The target is a bacterial mannose-6-phosphate isomerase-like protein of the cupin superfamily, or possibly one domain of it.

Its sequence is: MKVGIYGPRGHDPQGPHIRDEIYVIISGTGTFVKNDERRPFQPLDLLFVEAGATHRFEDFTEDFATWVLFWGPKGGEMLSTSFKN

The starting design, a 92-residue minibinder, is: ETPEEKVERIKRERIGATVARLTAALRSGEMSPEEALRELAEEYGAELEEETPEGLFYITLPESLLPYVVSLFSAQGLPPSAIAEIYRRVFQ

The two are predicted to dock like this:
């Protein structure tokens, strides 16, 4: 299991990622976009992103920071869902 | 409780206090995300790594410590349903 802290500024440069991820918001507010659905976020929100989902943070405050929990293989188009498919 | 088990319990409790402190420092702007993650890595004795090509920094923890990390989120107000989702997603 991997644990990180992510705090982009101005623009979130993330592309589609190759692992399942969970975000747990530490600070800041803004908009979370996943598969074209937009949702506001605030501290202590939990956001799940399955691998391959297009996602990004938008309109976030300058103090935005979030925990990131992620797991699975790095080449992991092969998330747990891949094995179930 | 063996001496080794006691040492491991104390380490887990200290990581919890560290996460709470770093969360406050991040919210106040006293620390950058990278600085906070470096402190966590040092406290746990882990190496800071970078996920390329995105440039995300992280540390690797044994999955056996996930319940401890999640209990810290619960102490900070993360609801039980979110805690259960973390367990379900990570261990399934």
């Amino acid at each position: 299991m991997k644990v990180g802290i992510y705090g982009p500024r101005g623009h979130d440069p993330q592309g589609p990622h190759i692992r399942d991820e969970i975000y747990v918001i530490i600070s800041g507010t803004g908009t979370f976009v996943k598969n074209d659905e937009r949702r506001p976020f605030q501290p202590l929100d939990l956001l799940f992103v399955e691998a391959g989902a297009t996602h990004r943070f938008e309109d976030f405050t300058e103090d935005f920071a979030t925990w990131v929990l992620f797991w699975g293989p790095k080449g992991g188009e092969m998330l747990s869902t891949s094995f179930k498919n | 409780e063996t001496p080794e088990e006691k040492v491991e319990r104390i380490k887990r409790e200290r990581i919890g206090a560290t996460v709470a402190r770093l969360t406050a420092a991040l919210r106040s702007g006293e620390m950058s995300p990278e600085e906070a993650l470096r402190e966590l890595a040092e406290e746990y004795g882990a190496e800071l790594e970078e996920e390329t090509p995105e440039g995300l920094f992280y540390i690797t923890l044994p999955e056996s410590l996930l319940p401890y990390v999640v209990s810290l989120f619960s102490a900070q107000g993360l609801p039980p349903s979110a805690i259960a989702e973390i367990y379900r997603r990570v261990f399934q």

The site lies mostly on the target's β-strands. It comprises the N-terminal strand from Met1 to Tyr6 and a largely hydrophobic surface that includes Ile22, Val24, Ile26, Leu46, Phe48, Trp67 and Trp71. The binder pairs its second strand with the former and lays its helices across the latter. Each variant is compared with its parent, the best design up to that point. All structures and outcomes are computed predictions, not measurements, and real binding may differ.

The first variant changes binder Val90, which rests against target Trp71 from the fourth helix, to Leu. Introduced into the parent, the mutation does not appreciably alter predicted binding. Leu90 meets the same tryptophan, suggesting that the extra carbon finds little more to cover, and valine stays.

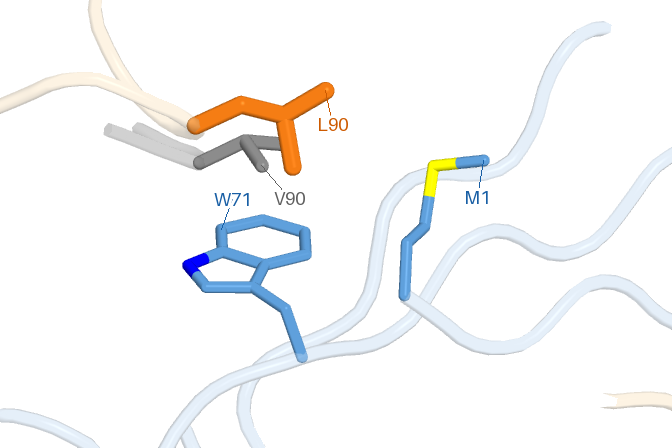
Val90 to Leu beside target Met1 and Trp71, with the old side chain in gray, the new one in orange and target residues in blue. In every panel, a dashed line is a polar contact in that particular model; some don't hold up in repeat predictions, and the text doesn't count them.

Binder Val69 to Ile is paired with Arg89 to Phe. The valine has no stable target contact, while the arginine lies against target Ile22, Phe48 and Trp71. The predicted verdict is a gain, and this variant becomes the parent. Ile69 grazes target Met1, Phe89 sits on target Ile22 and Phe48, and binder Thr23 gains a hydrogen bond to target Trp67. Better hydrophobic packing is plausible, but this comparison cannot assign it to either mutation.

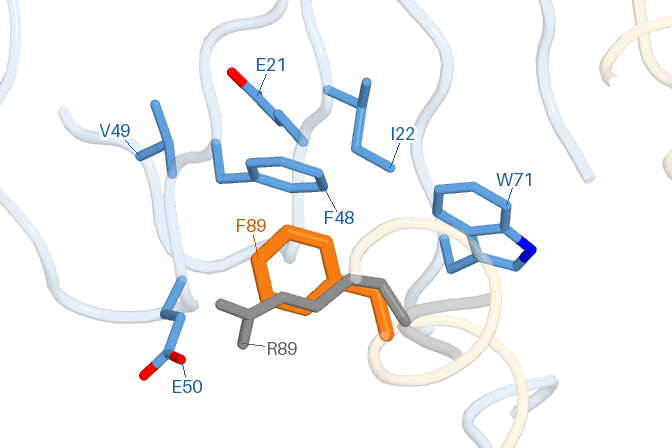
Arg89 to Phe, with target Ile22, Phe48 and Trp71.

The next variant combines Arg27 to Lys, Leu66 to Tyr and Phe73 to Asp in the binder. Arg27 touches target Ile26 and hydrogen-bonds to its backbone, Leu66 contacts target Met1, and Phe73 covers target Val24 and Trp67. Given these mutations, the model expects greatly diminished binding, and they are discarded. The binder can no longer be placed reliably. Burying a carboxylate on a hydrophobic patch makes Asp73 the chief suspect, although the other two may contribute.

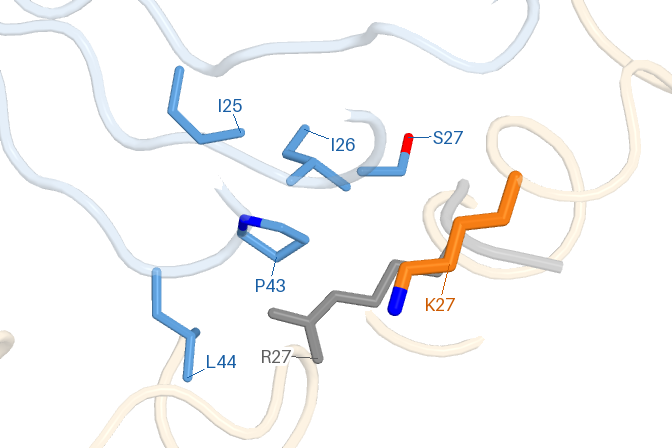
Arg27 to Lys, near target Ile26 and Ser27.

Binder Phe57, whose backbone hydrogen-bonds to that of target Ile5, is changed to Tyr. This variant is predicted to bind about as well as the parent, which is retained. Tyr57 only brushes target Gly4 and Ile5. Because the original contact runs through the main chain, an added hydroxyl probably has little to offer.

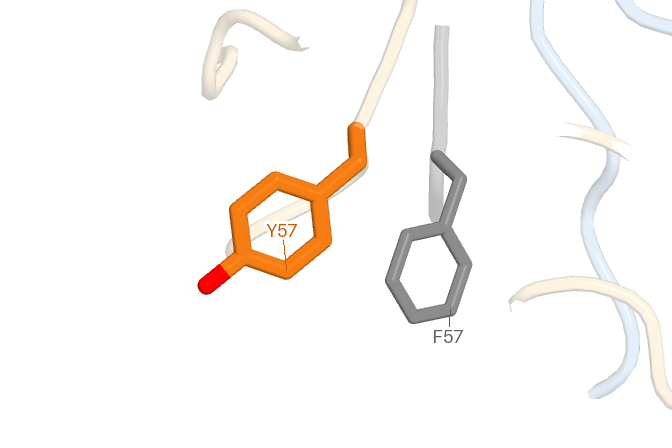
Phe57 to Tyr, with no target residue near enough to be drawn.

Binder Leu56 to Val is accompanied by Gln92 to Leu. Leu56 lies against target Gly4 and Tyr6, whereas Gln92 has no lasting contact. Placed in the parent, the pair leaves modelled binding much the same and is not kept. The shorter Val56 retains only target Tyr6, and Leu92 remains off the interface. New contacts from binder Glu51 and Glu54 to target Phe70 and His17, respectively, may offset the loss.

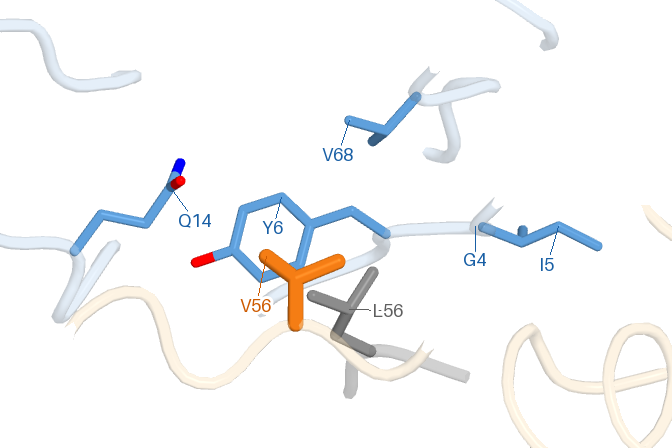
Leu56 to Val, with target Gly4, Tyr6 and Val68.

Binder Phe89, seated on target Ile22 and Phe48, is then returned to Arg. The computed verdict is neutral, so phenylalanine remains. Arg89 contacts target Phe48 and Trp71, and its long chain and flat guanidinium group may substitute for a ring. This variant differs from the starting design only by Ile69, which points to that residue in the earlier gain, although its faint target contact does not explain why.

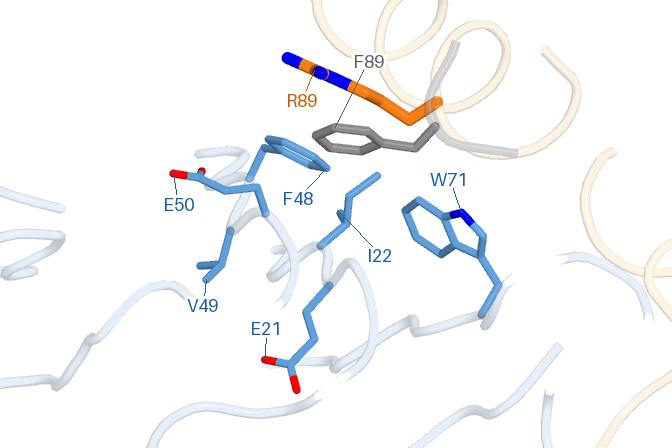
Phe89 to Arg, with target Ile22, Phe48 and Trp71.

Another variant changes binder Leu78 to Val and Ile86 to Tyr. Both original residues touch target Leu46, and Ile86 also reaches target Ile22. With these mutations, expected binding is essentially unaltered, and the parent stands. The binder shifts, leaving Val78 skimming target Leu46 and Tyr86 skimming target Phe48. Packing gained elsewhere, including binder Leu26 on target Trp67, may compensate.

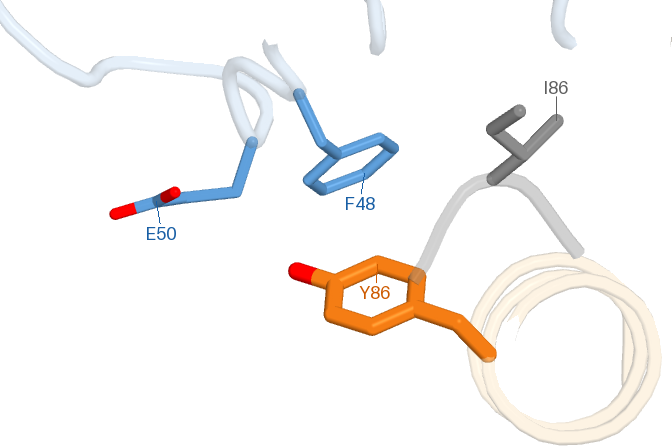
Ile86 to Tyr near target Phe48 and Glu50, with the old binder superimposed on the new pose.

Binder Leu56 to Lys is next combined with Phe89 to Arg. The leucine contacts target Gly4 and Tyr6, and the phenylalanine target Ile22 and Phe48. The result is about the same predicted binding, and neither mutation is adopted. Lys56 keeps target Tyr6 and hydrogen-bonds to target Gln14, while Arg89 again meets target Phe48 and Trp71. Lysine is probably tolerated because its methylene groups can pack while its amine finds a polar partner.

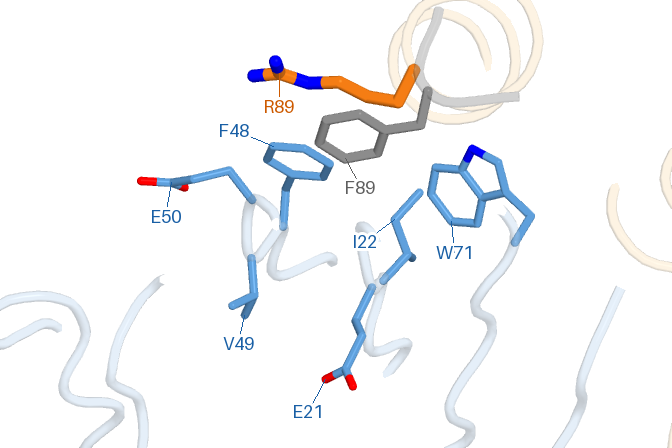
Phe89 to Arg in the double variant, near target Ile22, Phe48 and Trp71.

Three binder mutations follow together: Thr60 to Phe, Glu63 to Ile and Glu85 to Phe. Thr60 grazes target Met1 and Lys2, Glu63 touches target Met1 and hydrogen-bonds to target Trp71, and Glu85 leans on target Phe48. Swapped into the parent, they make no clear difference to predicted binding and are dropped. Phe60 meets target Lys2, Ile63 keeps target Met1, and Phe85 spans target Ile22, Leu46 and Phe48. Lost hydrogen bonds to target Ile5, Trp67 and Trp71 may cancel the added packing.

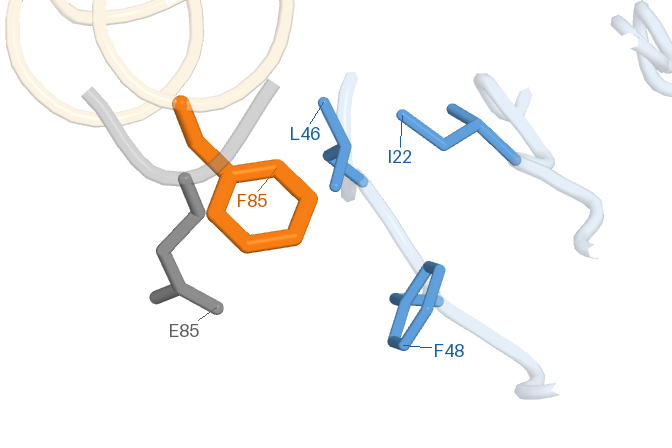
Glu85 to Phe, with target Ile22, Leu46 and Phe48.

Binder Glu85 to Asp is tried with Arg88 to Ile. Of the original pair, only Glu85 has a stable contact, with target Phe48. The prediction is neutral, and the parent is unchanged. Neither new residue engages the target consistently, which suggests that the glutamate's contact is worth little.

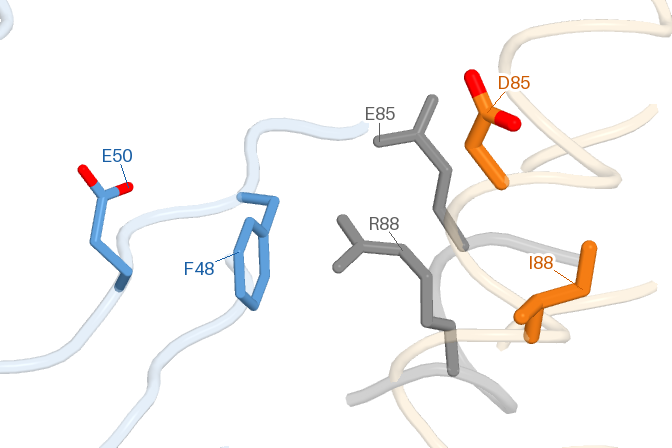
Glu85 to Asp and Arg88 to Ile, near target Phe48 and Glu50.

The same binder Glu85, against target Phe48, is changed on its own to Ser. Given this mutation, the model expects similar binding, and glutamate stays. Ser85 makes no lasting contact. With large, small and acidic residues all tolerated, position 85 appears peripheral.

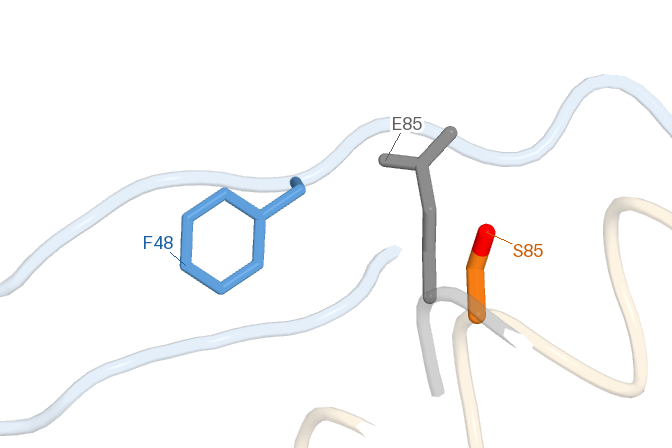
Glu85 to Ser, beside target Phe48.

The next variant carries binder Pro33 to Glu, Leu37 to Trp and Glu49 to Tyr. In the second helix, Pro33 touches target Ile5 and Leu37 target Gly4 and Ile5, while Glu49, in the first strand, has no steady partner on the target. This variant is predicted to bind worse and is rejected. Glu33 only skims target Ile5 and Gly7, Trp37 covers target Val3 through Ile5, and Tyr49 remains unengaged. The pose shifts, and the first helix loses contacts with target Ile26 and Trp67. Charge at 33 or bulk at 37 may be responsible, but the two cannot be separated.

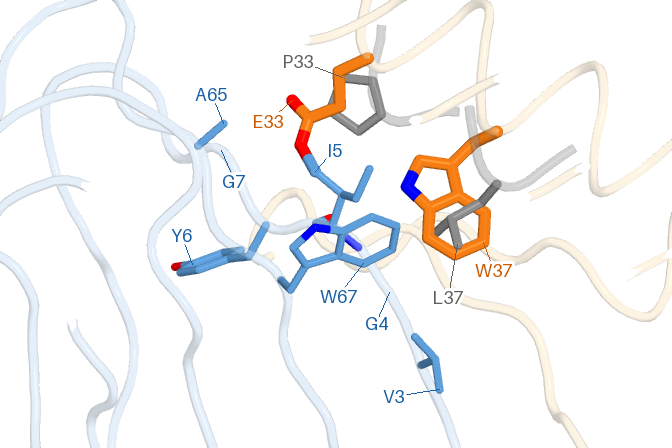
Leu37 to Trp and Pro33 to Glu, with target Val3, Gly4, Ile5 and Gly7.

Binder Leu61 to Ser is paired with Arg88 to Asp. Leu61 shares a backbone hydrogen bond with target Met1 and rests on target Val3, while Arg88 is off the interface. In the parent, these mutations leave computed binding about level and are not retained. Ser61 preserves the backbone bond, which needs no particular side chain. As the binder shifts, its Leu37 reaches target Val3, perhaps replacing the lost packing.

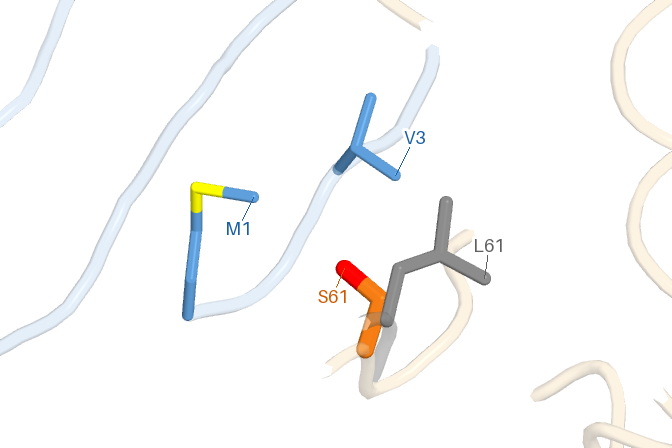
Leu61 to Ser, with target Met1 and Val3.

Binder Gly77 to Ser comes with Ile86 to Leu. Gly77 lightly touches target Leu44 from a loop, and Ile86 contacts target Ile22 and Leu46. The modelled verdict is neutral, leaving the parent in place. In a shifted pose, Ser77 hydrogen-bonds to the backbone of target Leu44, and Leu86 keeps only target Ile22. The new bond may be balanced by losses such as the backbone pairing with target Ile5.

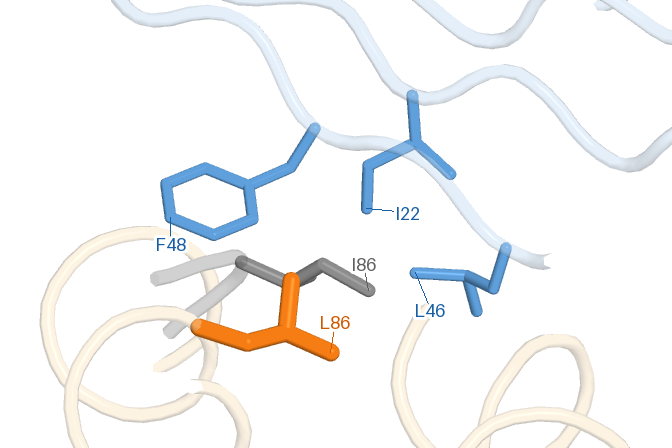
Ile86 to Leu near target Ile22, Leu46 and Phe48, with the old binder superimposed on the new pose.

A further variant combines binder Glu63 to Lys, Leu65 to Glu and Phe89 to Tyr. Glu63 contacts target Met1 and hydrogen-bonds to target Trp71, Leu65 has no stable contact, and Phe89 covers target Ile22 and Phe48. Given these mutations, the model expects improved binding, and the variant becomes the parent. Tyr89 keeps both contacts and adds target Trp71, through packing and a backbone hydrogen bond. Lys63 also lies against that tryptophan, while Glu65 stays off the interface. Fuller enclosure of the indole ring is a likely reason, though no mutation is isolated.

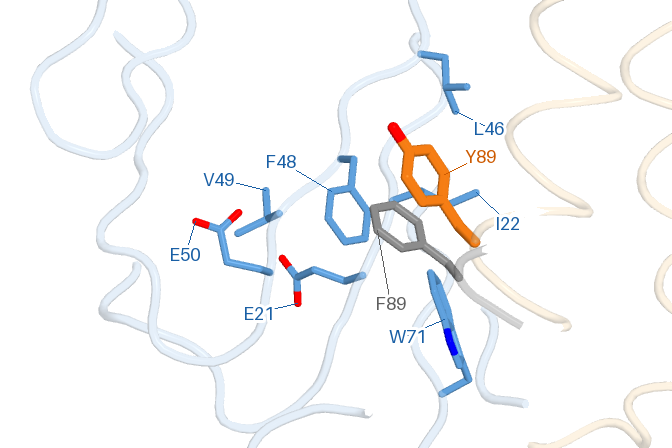
Phe89 to Tyr, with target Ile22, Phe48 and Trp71.

Binder Pro33, now lying along target Ile5, Tyr6 and Gly7, is changed alone to Leu. This variant is predicted to bind better and is carried forward as the parent. Leu33 reaches target Ile5, Ile26, Ala65, Thr66 and Trp67, and binder Ala36 also meets that tryptophan, while binder Val19 and Leu26 give up contacts. Leucine probably fills a hydrophobic hollow between these strands that proline is too compact to reach. That reading also fits the poorer prediction for the variant containing Glu33.

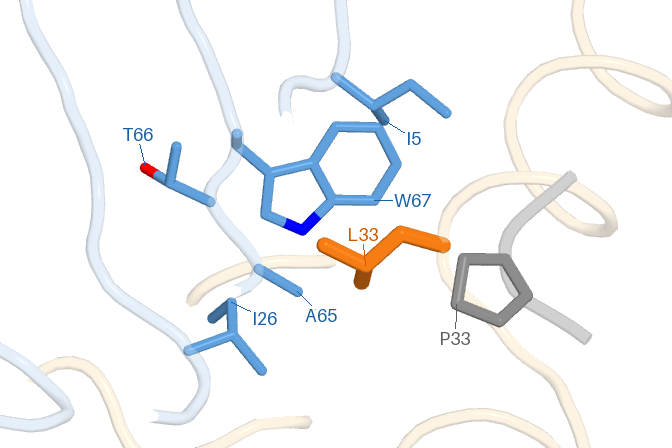
Pro33 to Leu among target Ile5, Ile26, Ala65, Thr66 and Trp67, with the old binder superimposed on the new pose.

Binder Tyr58, which contacts target Lys2 and Phe70 from the second strand, is changed to Leu. Introduced into the parent, the mutation has no clear effect on predicted binding, so tyrosine stays. Leu58 keeps both partners, suggesting that nonpolar bulk suffices without a ring or hydroxyl.

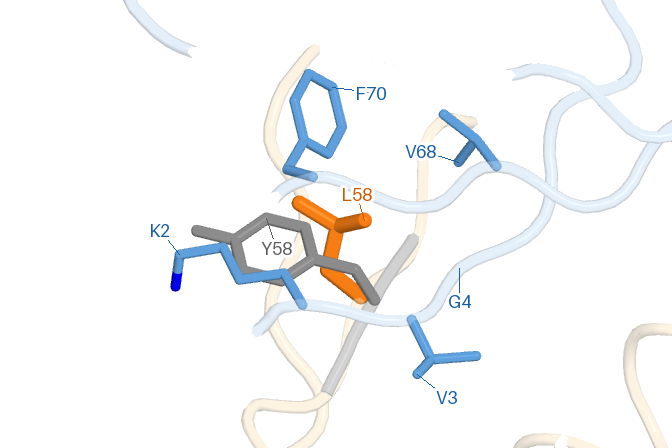
Tyr58 to Leu, with target Lys2 and Phe70.

The best design overall carries Pro33 to Leu, Glu63 to Lys, Leu65 to Glu, Val69 to Ile and Arg89 to Tyr. It is predicted to bind far better than the starting design, with a confidently modelled interface.

Its sequence is: ETPEEKVERIKRERIGATVARLTAALRSGEMSLEEALRELAEEYGAELEEETPEGLFYITLPKSELPYIVSLFSAQGLPPSAIAEIYRYVFQ

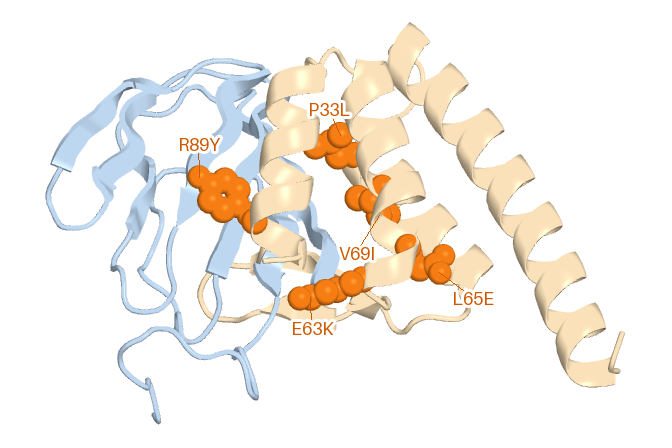
The final complex, with the target in pale blue, the binder in pale orange and side chains that differ from the start as orange spheres.

For this target, the predictions favor a binder that pairs with the N-terminal strand and covers the adjoining hydrophobic sheet. Binder positions 57, 59 and 61 supply backbone hydrogen bonds to target Ile5, Val3 and Met1. The clearest side-chain preference is for leucine at binder position 33, between target Ile5, Ile26 and Trp67. Binder Phe73 covers target Val24, Trp67 and Leu69, and aliphatic residues at binder positions 37, 69, 78 and 86 extend the nonpolar contact. Around target Trp71, the favored combination includes binder Tyr89 and Lys63, although their separate contributions are unknown.

Binder positions 56, 58, 85 and 88 tolerate varied side chains, and simply adding hydrophobic bulk at the margins brings no predicted benefit. The predictions argue against acidic residues at 33 and 73, and possibly against tryptophan at 37, with the caution that each was seen only alongside other mutations.